Sequence changes in a minibinder designed against a bacterial SgcJ/EcaC family oxidoreductase

The target was a bacterial SgcJ/EcaC family oxidoreductase.

Target sequence: MLDEKTAIENLYAENVAALIAGDVAALARFYTHDAIQFPPGAPPLVGWDAIRSSLEHELDGIALDATVEIVEVVIAGDWAYARGHYHTAVIPQAGGRRTVTTGSWLDILKRQADGSWKISRSAWSSYEPAEEAT

Starting binder sequence: SKALFSWKTVNKLVDALIKYVVRNSEKLTVEDIDKIIDLFDFLAEEINLNMEEESEEEKEQGEVYLSRIRRMKEYAEFLKKKKEQ

Co-folded model of the target and the binder:
Amino acid sequence: MLDEKTAIENLYAENVAALIAGDVAALARFYTHDAIQFPPGAPPLVGWDAIRSSLEHELDGIALDATVEIVEVVIAGDWAYARGHYHTAVIPQAGGRRTVTTGSWLDILKRQADGSWKISRSAWSSYEPAEEAT
Amino acid sequence: SKALFSWKTVNKLVDALIKYVVRNSEKLTVEDIDKIIDLFDFLAEEINLNMEEESEEEKEQGEVYLSRIRRMKEYAEFLKKKKEQ
């Protein structure tokens, strides 16, 4: 059995792979059903249905690469937080200019009844403008 | 030398292979994963060959897809380690 910090690190490795695949259905397993995302400059996405709809929209017709650097994981009973940095590159599959964003993220995670971890709250900020800024 | 496939075709093959790996990760054997890595290497070479003859915009496509292949090969190594525990 892997320790709790390693389990959380593995969750992010699998989450990033599913994101790169653009597999929105596969992303569902990483979030609680009542999860909330706090995207920069936009209203919160409340609940998995809102998050799924946003992901389906954002990933449609694009190819994505992403890395996630974990800087800190802190576990307190059935709750944890993780934070770090991200780098994404997005390009339209039909052709067009690449958009690169970097920034910081902070997630709050909840241990599930089956012992797995899921993201309950996720917030991030961008150091660079979104794809439309150039 | 010249690539066997156009950049659009290679990109579609990369997309399909990435989805296949992620969707089948639990049932792939270490031997299967090694073959998948070899196929990613073939597709990366096709991308490199295409980029030698492409515009700057088309080179950006290649660079993103090479980076995606790199990430997926890292994920493939992660999967092998999990299966060998």

All structures and outcomes described here were computed rather than measured, and real binding may differ.

Step 1. The binder bearing E63K/F78K was predicted to bind the target far worse than the starting design. In binder helix 3, E63 had formed a salt bridge with target R98, and F78 had rested against target N10, A13 and E14. The variant could not be placed reliably. Charge repulsion near R98 and loss of the aromatic ring were both plausible causes. The starting sequence remained the working design.

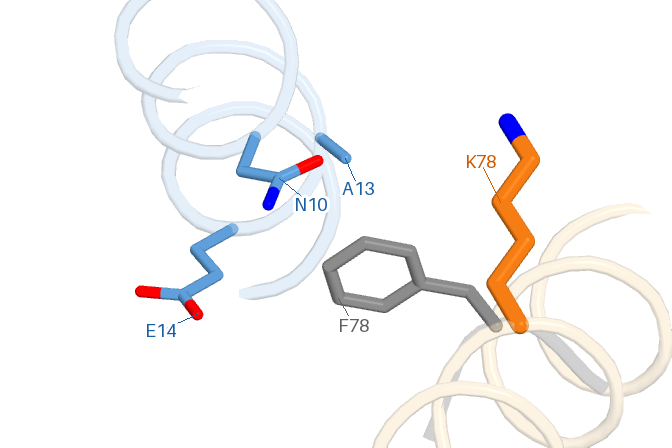
F78K overlaid on the earlier pose, with the old side chain in gray, the new one in orange, and target N10, A13 and E14 in blue. Throughout, dashed lines are the polar contacts of just the one model drawn; the discussion ignores those that don't recur across predictions.

Step 2. Given I18F/Y75F, the model expected greatly diminished binding. Binder I18, in helix 1, had packed against target I20 and A21, while Y75, in helix 3, had lain over target E14 and A17. No dependable pose emerged, so either extra bulk at position 18 or the missing hydroxyl at position 75 could have been responsible. Neither change was kept.

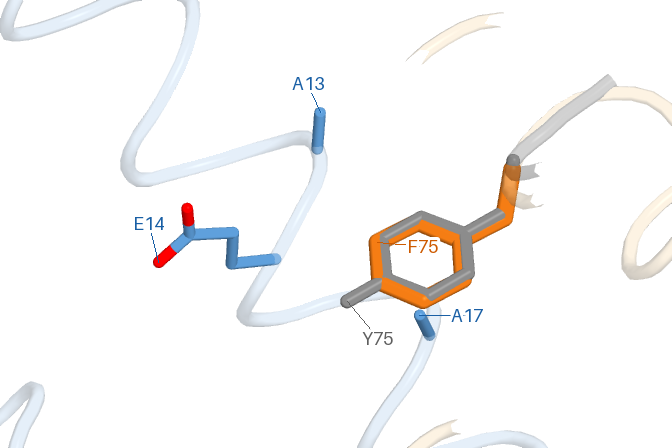
Y75F overlaid on the earlier pose, beside target A13, E14 and A17.

Step 3. Modelling E60D suggested better binding to the target. Binder E60, in helix 3, had made a hydrogen bond to the backbone of target R98. D60 preserved that bond and added packing and salt bridges with both R97 and R98, while binder E57 gained contact with target G95. Because the charge was the same, the shorter side chain probably positioned its carboxylate better against this basic loop. The variant became the working design.

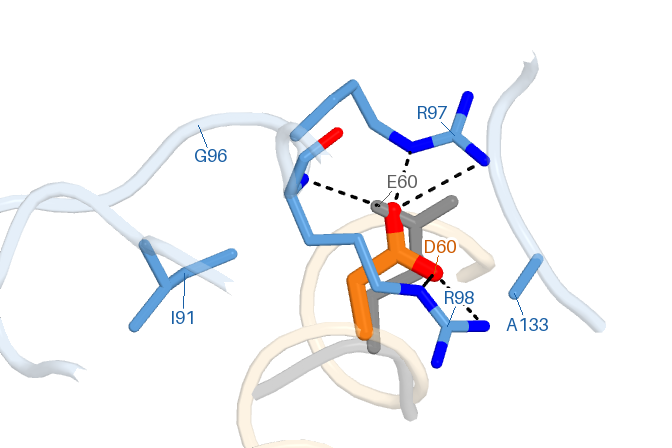
E60D with target I91, G96, R97, R98 and A133.

Step 4. The binder carrying Q61T/F78I was predicted to hold the target far more weakly than the working design. Binder Q61, in helix 3, had packed against target I91 and hydrogen-bonded to the backbone of P92, whereas T61 only grazed I91 and G96. Binder I78 likewise brushed target N10 and A13 and no longer reached E14. Despite some new packing elsewhere, the hydrogen bonds from binder D15 to target Q93 and from binder Y75 to target E14 disappeared. The smaller, beta-branched side chains may have lacked the necessary reach, and both were discarded.

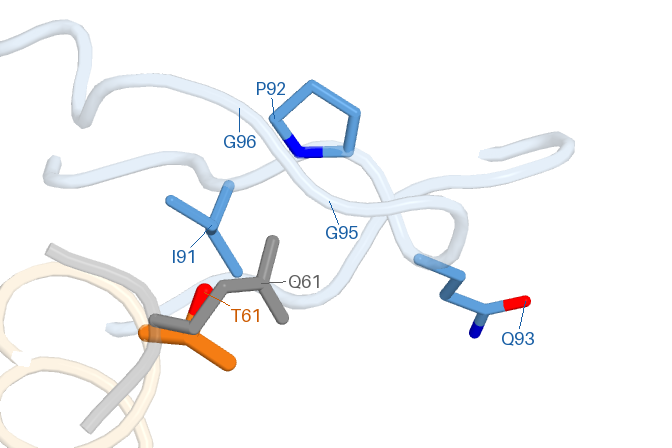
Q61T with target I91, P92, Q93, G95 and G96.

Step 5. With Q61D/E63G/R68H, binding was expected to be sharply reduced. Binder R68 had hydrogen-bonded to the backbone of target I20 and L64 and packed along A63, L64 and D65, an arrangement that the shorter histidine would struggle to reproduce. Binder Q61 had engaged target I91 and P92. Binder E63 was by now only lightly touching target R98, but glycine there could have destabilized helix 3. The variant had no reliable pose to distinguish these explanations and was set aside.

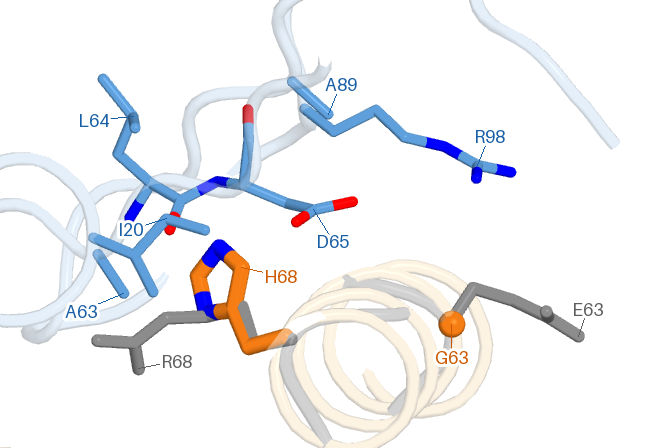
R68H and E63G overlaid on the earlier pose, with target I20, A63, L64, D65, A89 and R98.

Step 6. The prediction for A3P/E57D pointed to better binding. Binder E57, in helix 3, had contacted target G95 and G96 and hydrogen-bonded to the G96 backbone. D57 instead lay against G96 and R97 and formed a salt bridge with R97. Binder position 3, in a loop, had no persistent target contact before or after. The new charge pair was the likelier source of the gain, although the proline was not tested separately. Both changes joined E60D in the working design.

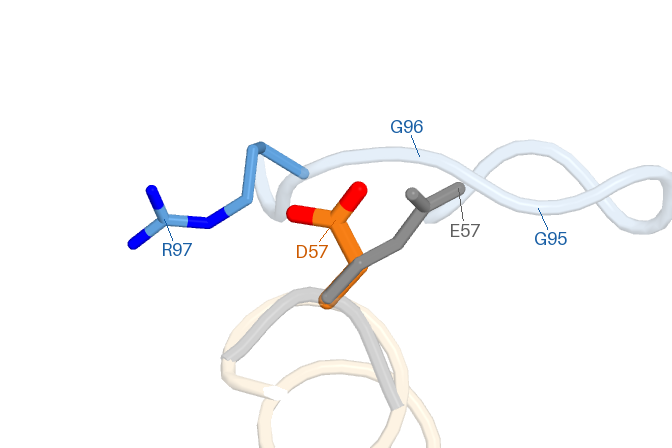
E57D with target G95, G96 and R97.

Step 7. The binder bearing V22L/Y75H was modelled as binding far worse than the working design. Binder V22, in helix 1, had sat against target A17, A18 and A21, and binder Y75 had covered target E14 and A17 while hydrogen-bonding to E14. The variant adopted a different pose, in which neither new residue maintained contact. Leucine may have been too large for the close fit against the alanines, or histidine too short to replace tyrosine. The pair was dropped.

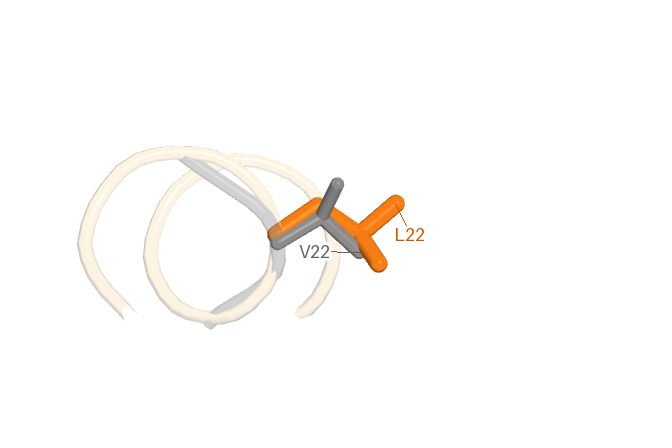
V22L, with the earlier binder superposed on the variant's pose.

Step 8. Given I18V/K19Y, the model anticipated much weaker binding. In helix 1, binder I18 had contacted target I20 and A21, and binder K19 had also leaned on A21. The variant's placement was uncertain. Valine offered less nonpolar surface and tyrosine replaced a flexible, charged side chain with a bulky ring, either of which might have spoiled the fit. The working design stayed as it was.

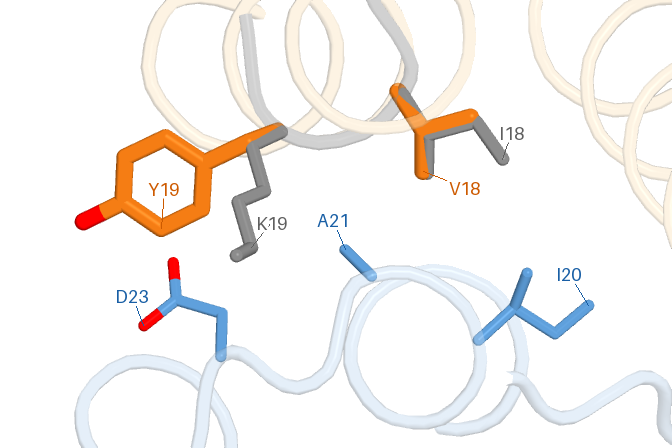
I18V and K19Y with target I20, A21 and D23.

Step 9. Modelling K19G/S67Y indicated far poorer binding. Binder K19 had touched target A21, and binder S67, in helix 3, had hydrogen-bonded to target D65. The binder moved to another pose, with neither replacement consistently meeting the target. Tyrosine may not have fitted where the small serine approached D65, and glycine may have loosened helix 1. Neither was carried forward.

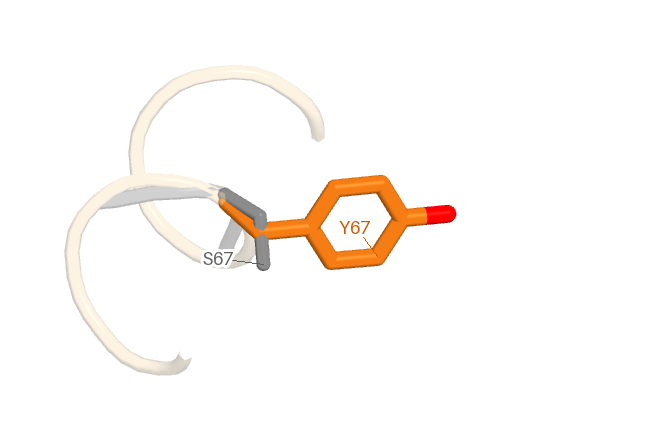
S67Y, with the earlier binder superposed on the variant's pose.

Step 10. The binder carrying I18E/R71M was predicted to attach far less well than the working design. Binder R71, in helix 3, had formed a salt bridge with target D65 and packed against I20 and T67. Methionine could not supply that charge, while glutamate at binder position 18 put an acid where isoleucine had met the nonpolar target I20 and A21. Either could explain the loss, but the model settled on no trustworthy pose. Both changes were rejected.

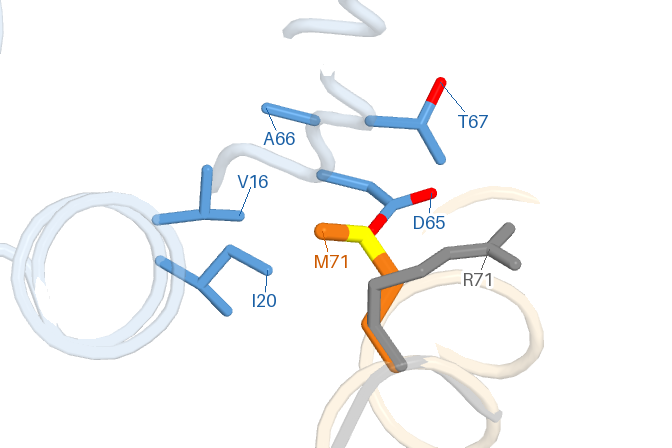
R71M overlaid on the earlier pose, with target V16, I20, D65, A66 and T67.

Step 11. For V22M/L79N, the expected binding was greatly diminished. Binder V22 had fitted against the target's alanine patch, whereas L79, in helix 3, had scarcely reached target E14. The pose changed, leaving both new residues without lasting contact. As in step 7, a larger residue at position 22 accompanied a rearrangement, suggesting limited room there, although asparagine could also have weakened helix 3. The variant was not retained.

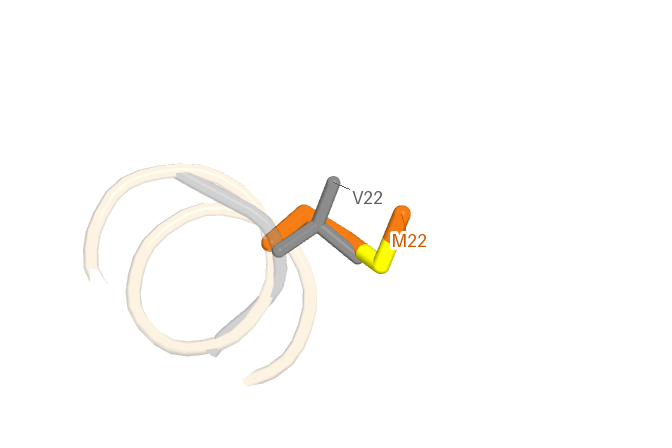
V22M, with the earlier binder superposed on the variant's pose.

Step 12. The calculation for K19Q/D57N suggested poorer binding. Binder Q19 only skimmed target A21, against which lysine had packed. Binder N57 still touched target R97 but lost the salt bridge and the contact with G96. Since asparagine is close to aspartate in size, the result fitted a role for negative charge at position 57, though K19Q may have contributed. The working design kept K19 and D57.

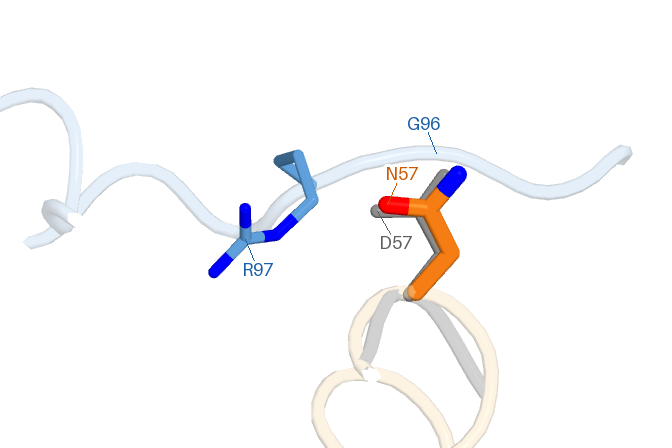
D57N with target G96 and R97.

Step 13. The binder bearing D60W was predicted to bind less well than the working design. Tryptophan packed against target I91, R98 and V100, but gave up the salt bridges to R97 and R98 and the hydrogen bond to the R98 backbone. Binder D57 gained a salt bridge with R98 while losing its packing against G96 and R97, and binder Q61 lost its bond to target P92. The added nonpolar contact apparently did not compensate for the disrupted polar network, and D60 was retained.

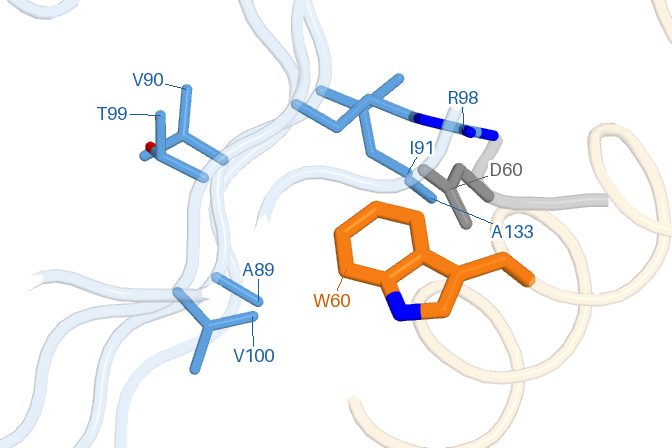
D60W with nearby target residues, including I91, R98 and V100.

Step 14. Given R71N, the model expected binding to fall steeply. Binder N71 hydrogen-bonded to target D65 but lacked arginine's salt bridge and its packing against I20, D65 and T67. The hydrogen bond from binder Y75 to target E14 was also lost. This single change isolated the importance of R71, which probably depended on both charge and length. Arginine stayed in the working design.

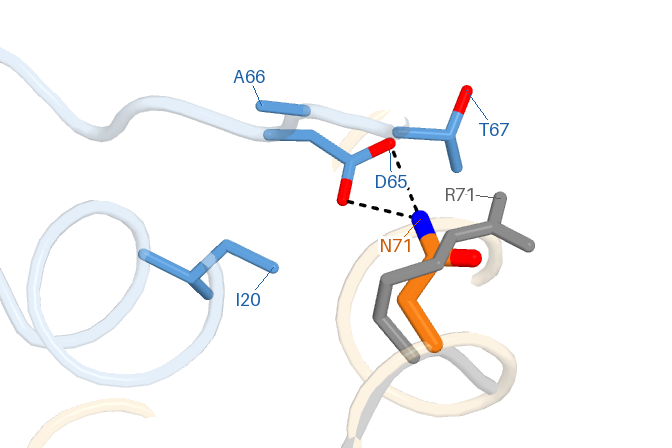
R71N with target I20, D65, A66 and T67.

Step 15. Modelling T9E/E53D suggested improved binding. Binder position 9 lay in helix 1 and position 53 in a loop, and neither had sustained contact with the target before or after the change. The contacts therefore did not explain the gain. Both changes entered the working design.

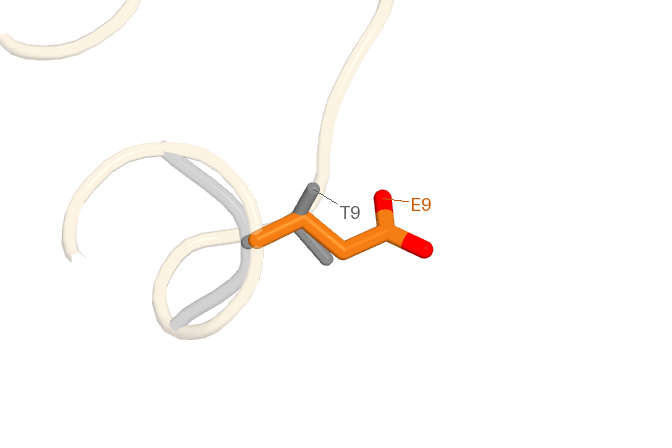
T9E in the binder.

Step 16. The binder carrying L13K/E52P/E84L was predicted to bind better than the working design. These binder positions lay in helix 1, a loop and helix 3, respectively, and neither the old nor the new residues steadily engaged the target. An indirect effect, such as proline stiffening the loop, was possible, but no individual change could be credited. All three were kept.

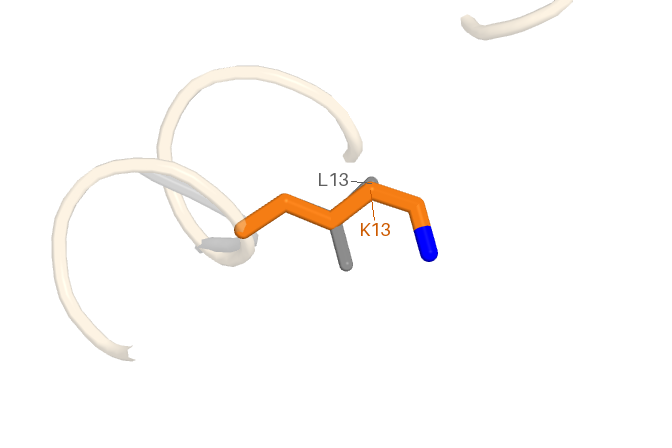
L13K in the binder.

The design from step 16 was the best overall, with far better predicted binding than the start and a confidently modelled interface. It carried A3P/T9E/L13K/E52P/E53D/E57D/E60D/E84L.

Final binder sequence: SKPLFSWKEVNKKVDALIKYVVRNSEKLTVEDIDKIIDLFDFLAEEINLNMPDESEDEKDQGEVYLSRIRRMKEYAEFLKKKKLQ

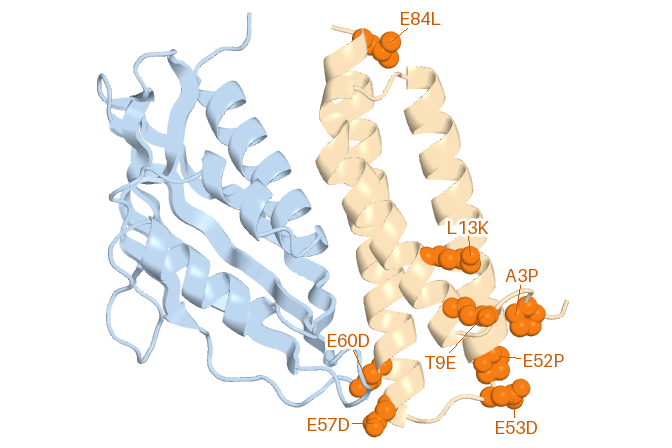
The final complex, with the target in pale blue, the binder in pale orange and side chains differing from the start as orange spheres.

Overall, the predictions favored short acidic side chains at binder positions 57 and 60, facing target R97 and R98, and a long basic one at position 71, pairing with target D65 while packing against I20. Single changes directly supported D60 and R71, whereas the other preferences were inferred from combined changes and modelled contacts.

Along helix 3, the favored design kept Q61 and R68 for hydrogen bonds to the target backbone, E63 for a salt bridge with target R98, and a small hydroxyl-bearing S67 beside target D65. Binder V64 and Y65, never varied, covered target I91. The aromatic binder residues Y75 and F78 lay along the target helix from N10 to A17, with binder K82 pairing with target E14. In helix 1, the modestly sized aliphatic I18 and V22 suited the patch formed by target A17, A18, I20 and A21, flanked by polar links from binder D15 to target Q93 and from binder R23 to target D23.

The predictions disfavored variants that neutralized binder positions 57 or 60, shortened Q61, R68 or R71, replaced I18, K19, Y75 or F78, or added bulk at positions 22 or 67. Beyond the two aspartates facing the basic loop, they favored leaving the contacting residues intact, and the remaining gains came from positions without steady target contact.